Designing a minibinder against an OB_NTP_bind domain-containing protein

The target is an OB_NTP_bind domain-containing protein from Heligmosomoides polygyrus.

Target sequence: LFPPREPQRDSYSVFGAKFTSVVLEDLQENAVSPQAIENIAALHRSIKALKTKTGRSFSDVCVRTADGCTLHPLAYAFEDEDPVLSAQFLLRYPNLVFSDLVVDNALVFGGVVMQESKKDKNGNGPIESARAVRVFYLLEQSDEAERFAARAESM

Starting binder sequence: LFVDVDMKEFNRELDKYEKSEQYKDIEKELKDNGEKELLKVFKKLVKKFIFFFLVIKILKKNN

Structure prediction before any mutation:
């Protein structure tokens, strides 16, 4: 397991909200193989179906917009009709730059092996394999959200 | 907890990224290699990333 025991960067800490994560590891093989990605997508669906002891679900504890619960783009990709294809894109272009914000593959993938090819100026280079994938969920700051996060992490 | 994302700001940020060197480089590579399905994924995920970052920006501003 790859549990987030220490916050290394407080960019995830926002007033009234918190990130929680679930880590999938494949110590012997590759956590980003097509089969591993399908397993992560199934785990994502199980997390969204999860209920706490008091009957609360992800929809009860998420940060909302007009379109519903806010999903990290990686979690959204696992809801897509082809999660393997979405993962393939992210593995090929792991560092996207939006104005002052950079998507950093170290936040999502653990134990990354990059190809020997030259990275571009943004650090983009194809990911060859990874030992772990972290899926983030943006939750409100409440006791029920803490209970949900604990159950999700124990799956 | 509700976050109201300004769709005018979203469209401005999306337009700005679509004019960037990185977007154009990725789009050209995918088009040149005939990867139409991956190109669709690229365009969809860009919108999701920008929307997500605007949510985070609002949460930080209200802190």
């Amino acid at each position: 397991l790859f549990p987030p025991r220490e916050p290394q960067r407080d960019s995830y800490s926002v007033f009234g909200a918190k990130f929680t994560s679930v880590v999938l590891e494949d110590l012997q093989e590759n956590a980003v193989s097509p089969q591993a990605i399908e397993n992560i997508a199934a785990l994502h669906r199980s997390i969204k179906a999860l209920k706490t002891k008091t009957g609360r679900s992800f929809s009860d504890v998420c940060v909302r917009t007009a379109d519903g619960c806010t999903l990290h783009p990686l979690a959204y990709a696992f809801e897509d009709e082809d999660p393997v294809l979405s993962a393939q894109f992210l593995l090929r272009y792991p560092n996207l730059v939006f104005s002052d914000l950079v998507v950093d593959n170290a936040l999502v993938f653990g134990g990354v092996v990059m190809q020997e090819s030259k990275k571009d100026k943004n650090g983009n280079g194809p990911i060859e394999s990874a030992r772990a994938v972290r899926v983030f969920y943006l939750l409100e700051q409440s006791d029920e959200a803490e209970r949900f996060a604990a159950r999700a992490e124990s799956m | 907890l509700f976050v109201d994302v300004d769709m005018k700001e979203f469209n401005r940020e999306l337009d700005k990224y679509e004019k960037s060197e990185q977007y154009k480089d990725i789009e050209k590579e995918l088009k040149d290699n005939g990867e139409k399905e991956l190109l669709k994924v690229f365009k969809k995920l860009v919108k999701k990333f920008i929307f997500f970052f605007l949510v985070i920006k609002i949460l930080k501003k209200n802190n």

All structures and changes in binding described here are computed predictions, not measurements.

Trial 1. What happens when the starting binder receives Q22F in helix 2, with K44T and F52N in helix 3? Result: The calculation disfavors the set. Binder F52 lay against target F19 and the T70–P73 stretch, but the smaller, polar asparagine reaches only P73. Threonine 44 gives up a salt bridge to target D80, and phenylalanine 22 cannot make glutamine's hydrogen bonds to the target backbone. Any of these losses could matter.

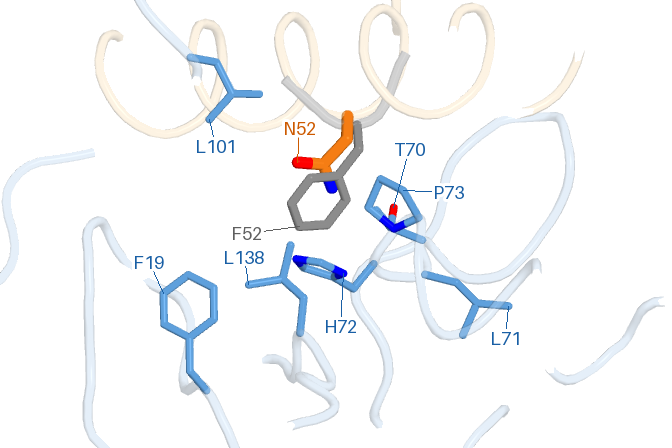
Binder mutation F52N near target F19 and T70–P73, with the old side chain gray, the new one orange and target residues blue. Throughout, dashed lines are the polar contacts of just the one model drawn; a bond that most other predictions lack is treated as absent in the text.

Trial 2. How does the starting design fare with Y17W, E29Y and K60T, one in each helix? Result: The calculation sees little difference. Tryptophan 17 retains target F98 but lets go of V97, and tyrosine 29 loses glutamate's hydrogen bond to target Y93. Threonine 60 gains packing on target F15, while binder E35 loses its salt bridge to target R92. The changes may offset each other or simply be minor.

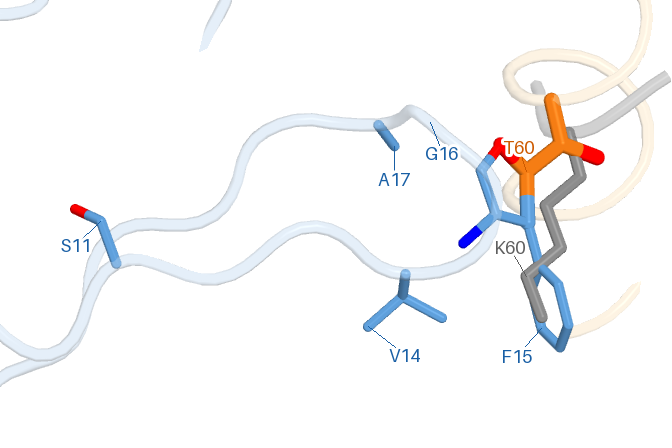
Binder K60T beside target V14, F15 and G16.

Trial 3. What comes of I26L in helix 2, together with E37F and I56D in helix 3? Result: This combination is disfavored by the calculation. Leucine 26 adds packing on target F89, and phenylalanine 37 settles against target L85. Aspartate 56, however, leaves target F19 and L138 for Y12. A charge is a poor match for that nonpolar patch and may outweigh the gains, though binder E21 and Q22 also lose polar contacts.

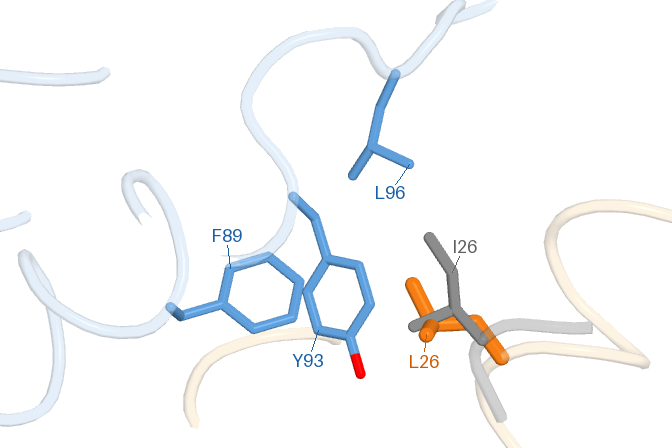
Binder I26L with target F89, Y93 and L96.

Trial 4. What is the effect of E29V and L30Q in helix 2, plus L38S in helix 3? Result: Predicted binding is about the same. Valine 29 cannot hydrogen-bond to target Y93, but glutamine 30 now does, in place of leucine's packing. Serine 38 gives up most of leucine's contact with target L85 and F89, suggesting that a large nonpolar side chain is not essential there.

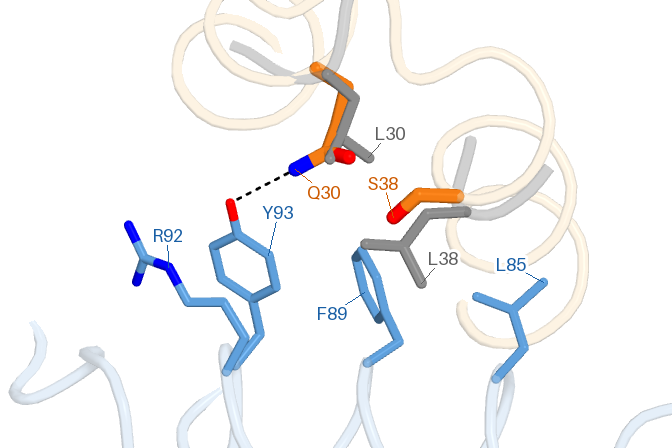
Binder L38S and L30Q near target L85, F89, R92 and Y93.

Trial 5. How does the binder respond to F2S in its N-terminal loop and E29W in helix 2? Result: The pair is neither favored nor disfavored. Binder F2 covered target R64, T65 and A66, whereas serine only grazes R64. Tryptophan 29 brushes target R92 and Y93 without the former hydrogen bond. Neither the ring at position 2 nor that bond appears to contribute much.

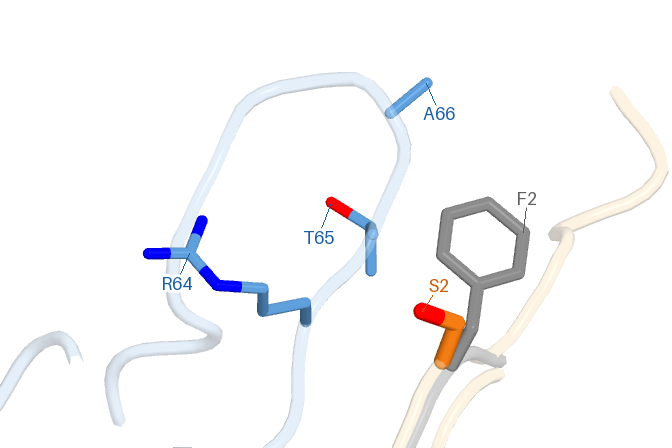
Binder F2S alongside target R64, T65 and A66.

Trial 6. What follows from E35K, in the loop before helix 3, with L38K and F49L in that helix? Result: The calculation disfavors these mutations. Lysine 35 breaks the salt bridge to target R92, lysine 38 loses target F89, and leucine 49 no longer reaches target L90 or V103. That bridge also vanished in trial 2 with no net cost, so added positive charge near R92, or the combined loss of packing, is a likelier explanation.

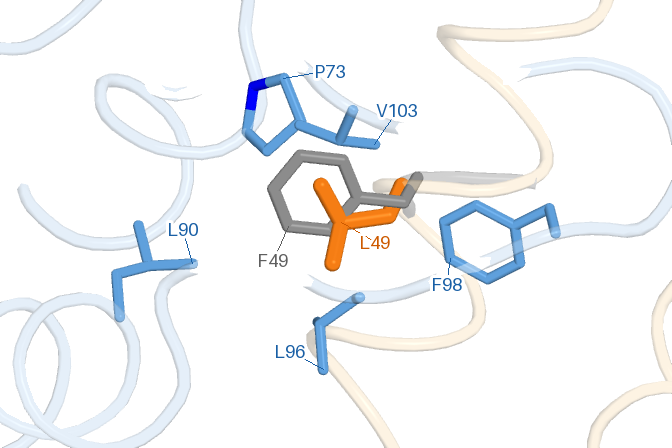
Binder F49L among target P73, L90, L96, F98 and V103.

Trial 7. And if F49L comes with L1V at the N-terminus and E21W in helix 2? Result: The calculation is essentially indifferent. Valine 1 keeps the backbone hydrogen bond to target R64 and adds one to target E140, while tryptophan 21 loses the salt bridge to target K121. Leucine 49 again covers less of the target than phenylalanine. Its acceptance here points toward the lysines as the problem in trial 6, although the new terminal contact could be compensating.

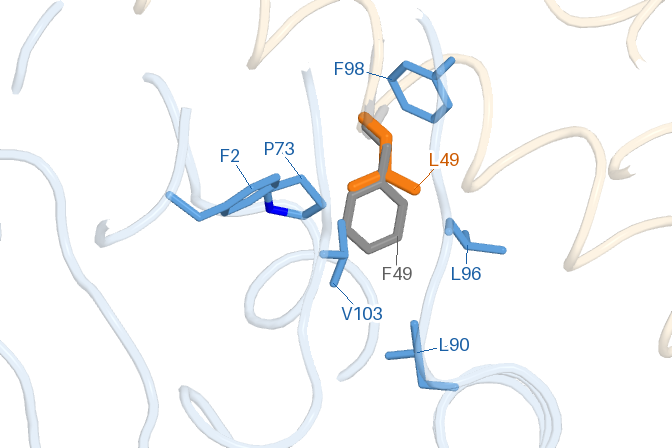
Binder F49L with target P73, L90, L96, F98 and V103.

Trial 8. What do K48I, F49Y and K60T, all in helix 3, do together? Result: They leave the prediction about where it was. Isoleucine 48 packs on target P73 and Y76 as lysine did, suggesting that this contact relies on hydrocarbon more than charge. Tyrosine 49 preserves phenylalanine's packing and adds a hydrogen bond to target N105. Threonine 60 meets target F15 as binder N63 leaves it.

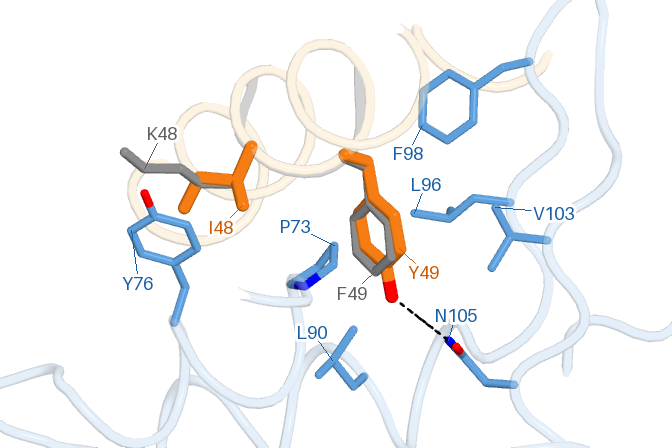
Binder F49Y and K48I near target P73, Y76, F98 and N105.

Trial 9. How does F49Y fare when paired with F2E in the N-terminal loop? Result: The calculation shows no real preference. Tyrosine 49 keeps the same nonpolar neighbors, this time without the bond to target N105, so its hydroxyl seems tolerated but unnecessary. Glutamate 2 makes only glancing contact with target R64 and forms no salt bridge. The starting sequence is still the best design so far.

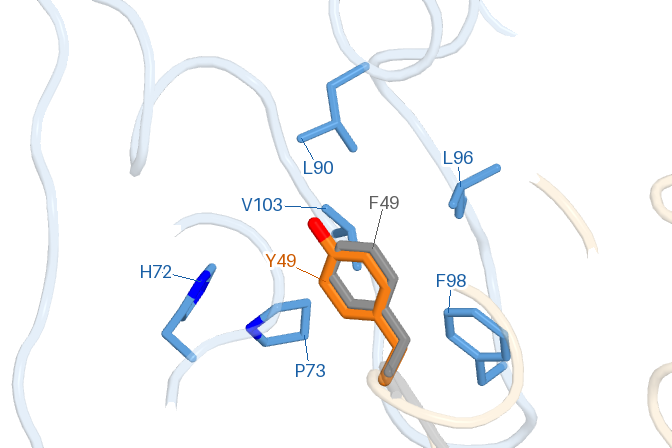
Binder F49Y among target P73, L90, L96, F98 and V103.

Trial 10. What happens with L1Q at the N-terminus, Q22Y in helix 2 and F49I in helix 3? Result: The calculation favors this set, and all three mutations are carried forward. Glutamine 1 adds a backbone hydrogen bond to target E140. Tyrosine 22 stays on target L96 and trades bonds to the target backbone for one to N124. Isoleucine 49 keeps target P73 and L96, exchanging L90, F98 and V103 for V102. A compact, branched side chain may fit better, but its share of the gain is unknown.

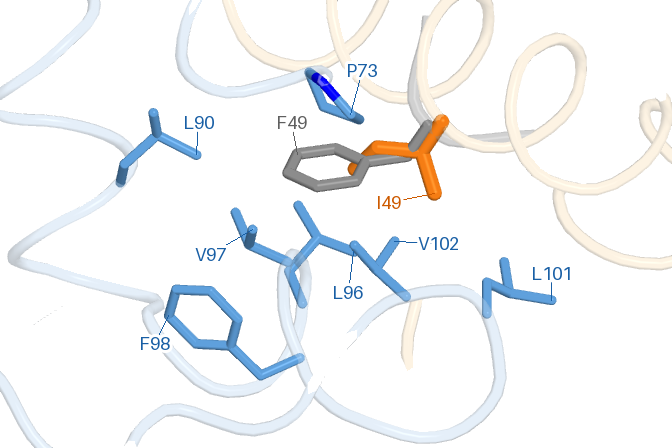
Binder F49I with target P73, L96, F98 and V102.

Trial 11. How does the best design so far respond to E21M in helix 2, with K44L and F52A in helix 3? Result: The calculation strongly disfavors the change. Methionine 21 and leucine 44 give up salt bridges to target K121 and D80. Alanine 52 retains only P73 from the target's T70–P73 stretch. The K121 bridge seemed dispensable in trial 7, so suspicion falls on positions 44 and 52, which also changed together in trial 1.

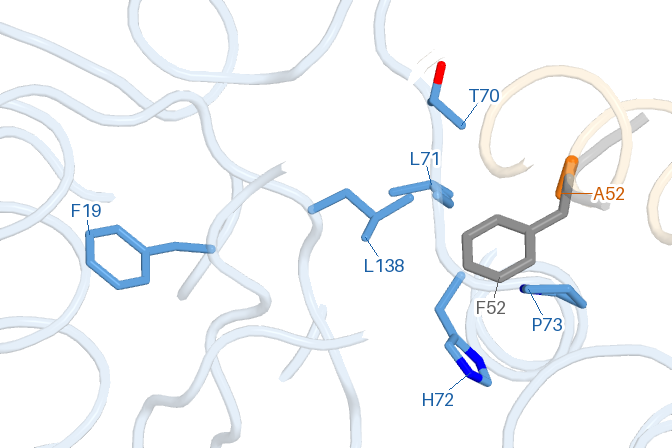
Binder F52A facing target T70, L71, H72 and P73.

Trial 12. What is the effect of Y22N in helix 2, combined with the loop mutations V3N and E35D? Result: These are disfavored by the calculation. Asparagine 22 hydrogen-bonds to the backbone of target V97 but loses tyrosine's contacts with L96 and N124. Asparagine 3 stays bonded to target R64 but stops packing on V63, and binder Q1 loses its bond to R64. Aspartate 35 preserves the salt bridge to target R92, so the other two mutations seem likelier causes.

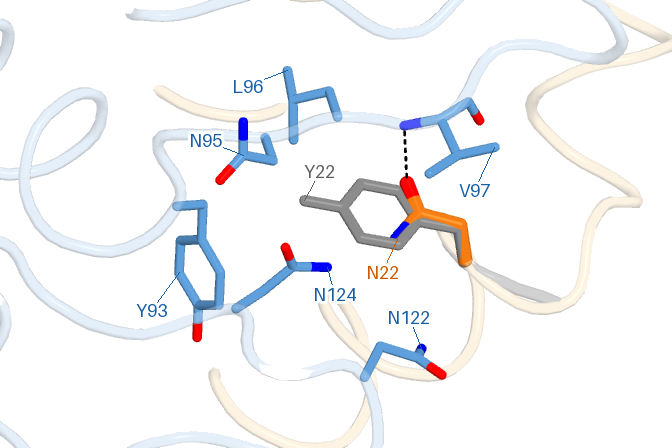
Binder Y22N near target L96, V97 and N124.

Trial 13. What comes of E21N in helix 2, with L38R and K60F in helix 3? Result: The calculation prefers the design without them. Asparagine 21 loses target K121, and phenylalanine 60 keeps target V14 but not F15. Arginine 38 loses target F89, and the bridge between binder E35 and target R92 disappears. Since serine was tolerated at 38 while lysine and arginine both appear in disfavored sets, positive charge may be unwelcome there.

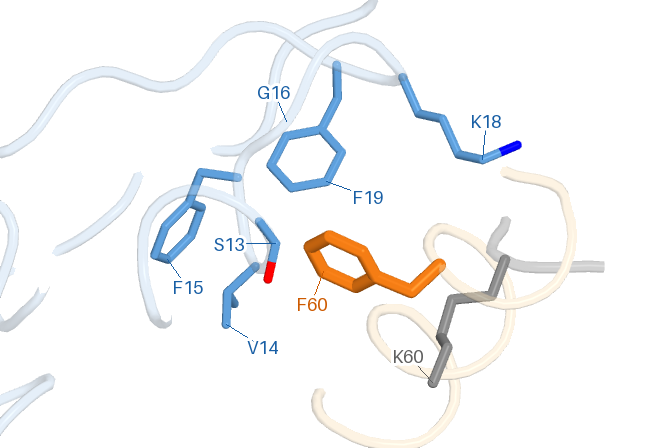
Binder K60F beside target V14 and F15.

Trial 14. How do V3A in the N-terminal loop and L38V and L59A in helix 3 affect the design? Result: The trio is disfavored by the calculation. Each shortens a nonpolar side chain: position 3 loses target V63, position 38 loses target L85, and position 59 loses target L138. Alanine 3 keeps its backbone bond to target R64. Given the tolerance for serine at 38, lost packing at 3 or 59 is the more plausible cost.

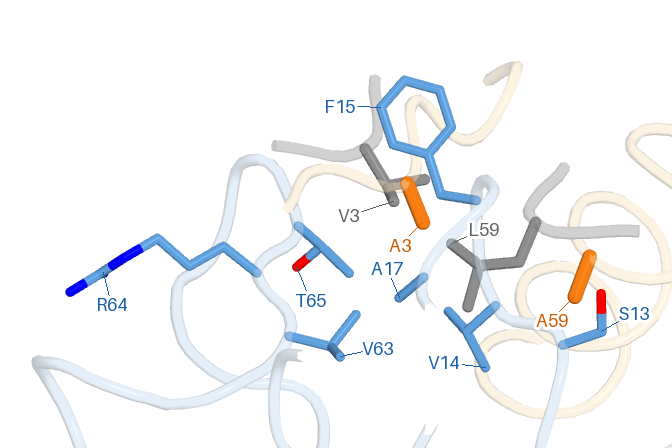
Binder V3A and L59A with target F15, A17, V63 and R64.

Trial 15. What do N33D in helix 2 and K48M in helix 3 change? Result: Predicted binding hardly moves, and neither is kept. Aspartate 33 forms a salt bridge with target R92 while binder E35 loses its own, so one acid replaces another. Methionine 48 lies on target Y76 as lysine did, again suggesting that the charge matters little there.

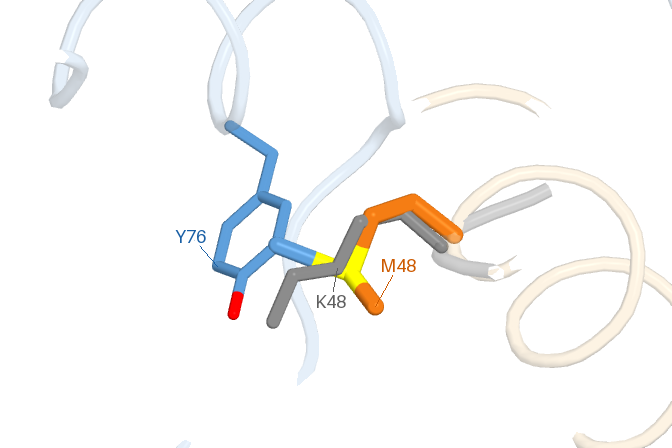
Binder K48M next to target Y76.

Trial 16. What follows from F2G in the N-terminal loop and I56F in helix 3? Result: The calculation disfavors the pair. Glycine 2 gives up packing on target R64–A66, and binder E35 loses target R92. Phenylalanine 56 keeps target F15 and F19 and adds V14. The contacts do not clearly explain the result, since serine and glutamate were tolerated at 2. Glycine may loosen the loop, or the ring at 56 may fit awkwardly.

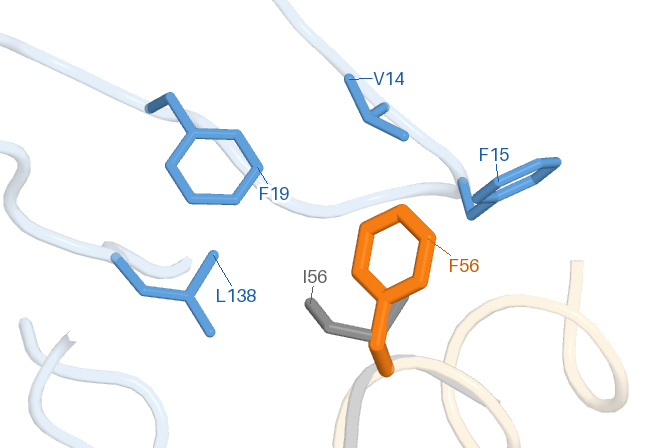
Binder I56F among target V14, F15 and F19.

Trial 17. How does the design fare with D15E in helix 1, plus V41I and F42Q in helix 3? Result: This set is favored by the calculation and becomes the best design so far. Position 15 has no lasting target contact before or after. Isoleucine 41 keeps target L85, S86 and F89, and glutamine 42 still packs on F89. Binder I26 gains target F89 and L96, and binder Y22 gains target N95. Helix 2 may be seated more closely, though no single mutation can be credited.

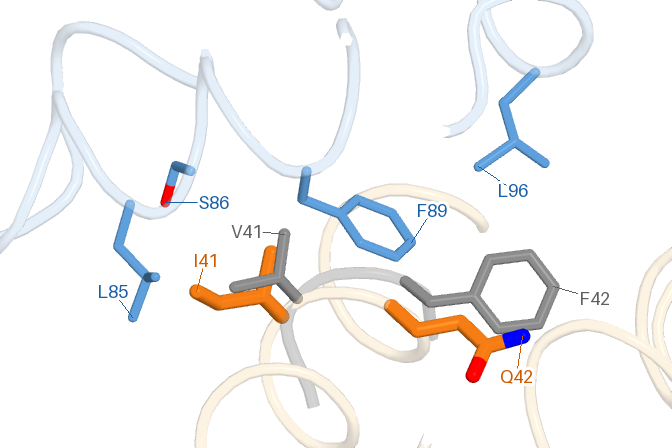
Binder V41I and F42Q with target L85, S86, F89 and L96.

Trial 18. What happens with I49W and L59T in helix 3, and N63S at the C-terminus? Result: They are strongly disfavored by the calculation. Tryptophan 49 leaves target V97 and reaches H72, V103 and V108, while binder I26 loses its recently gained packing. Threonine 59 stays on target A17, and position 63 still only skims target G16. Tryptophan may exceed the room that accommodated phenylalanine and tyrosine in the starting design, though a polar residue at 59 could also contribute.

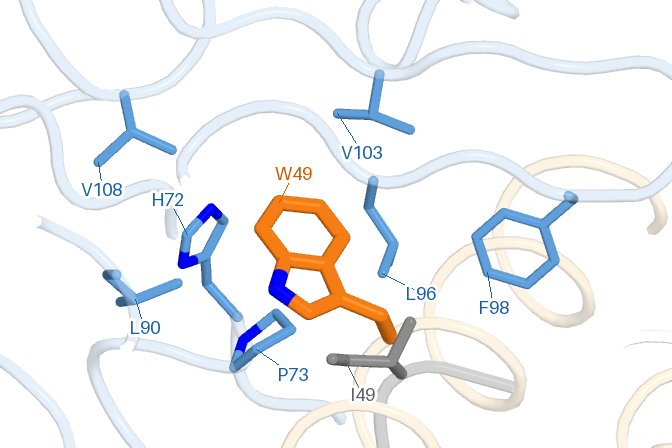
Binder I49W among target H72, P73, L96, V103 and V108.

Trial 19. What is the effect of Y17F in helix 1 and F51M in helix 3? Result: The calculation favors the pair, and both are kept. Phenylalanine 17 stays on target L96 but loses L101, and methionine 51 only brushes target T65 and D67, where phenylalanine packed on T65. These thinner contacts do not explain the gain. Removing a hydroxyl beside a nonpolar surface might help, but neither mutation was tried alone.

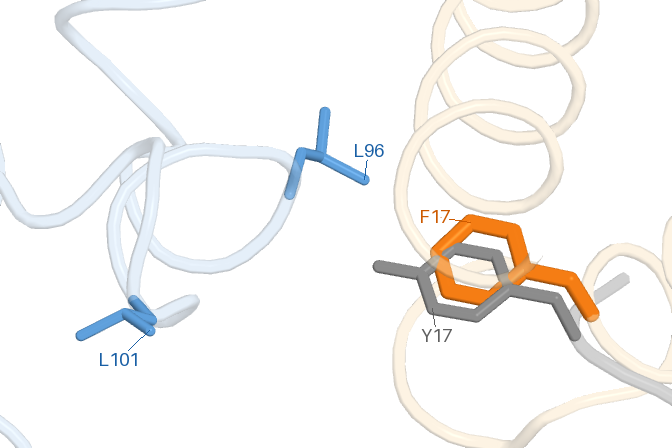
Binder Y17F near target L96 and L101.

The best design overall carries L1Q, D15E, Y17F, Q22Y, V41I, F42Q, F49I and F51M. The calculation strongly favors it over the start and predicts its interface with confidence.

Final binder sequence: QFVDVDMKEFNRELEKFEKSEYYKDIEKELKDNGEKELLKIQKKLVKKIIMFFLVIKILKKNN

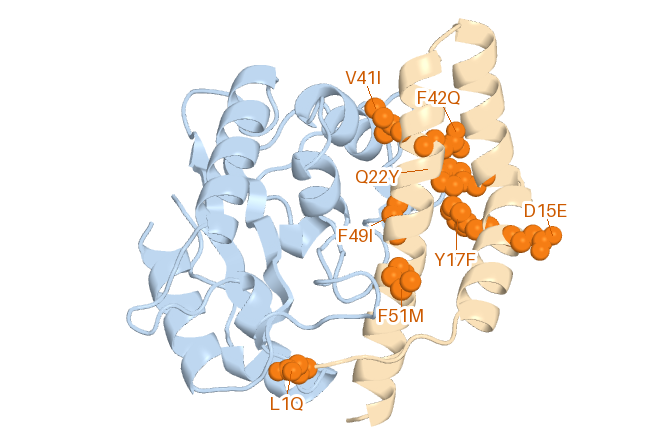
The whole final complex, with the target pale blue, the binder pale orange and side chains that differ from the start as orange spheres.

What does this target want from a binder? Mutations always came in groups, so these preferences are inferences. The predictions favor a largely nonpolar face on helix 3: isoleucine at 41 against target L85 and F89, leucine at 45 against Y76 and L90, isoleucine at 49 against P73 and L96, and phenylalanine at 52 along T70–P73. Binder I56 and L59 extend that face toward target F15 and L138, and binder K44 supplies a salt bridge to target D80. Alongside, the favored design places F17, Y22 and I26 against target L96, with glutamine at 42 on target F89. Its N-terminal backbone hydrogen-bonds to target R64, with valine retained at 3.

Positions 2, 29 and 48 appear permissive, and an acid at either 33 or 35 can pair with target R92. The predictions argue against shrinking F52 while removing K44, and against positive charge at 38, tryptophan at 49, aspartate or phenylalanine at 56, and smaller side chains at 59. On this surface they appear to reward a suitable fit more than added bulk.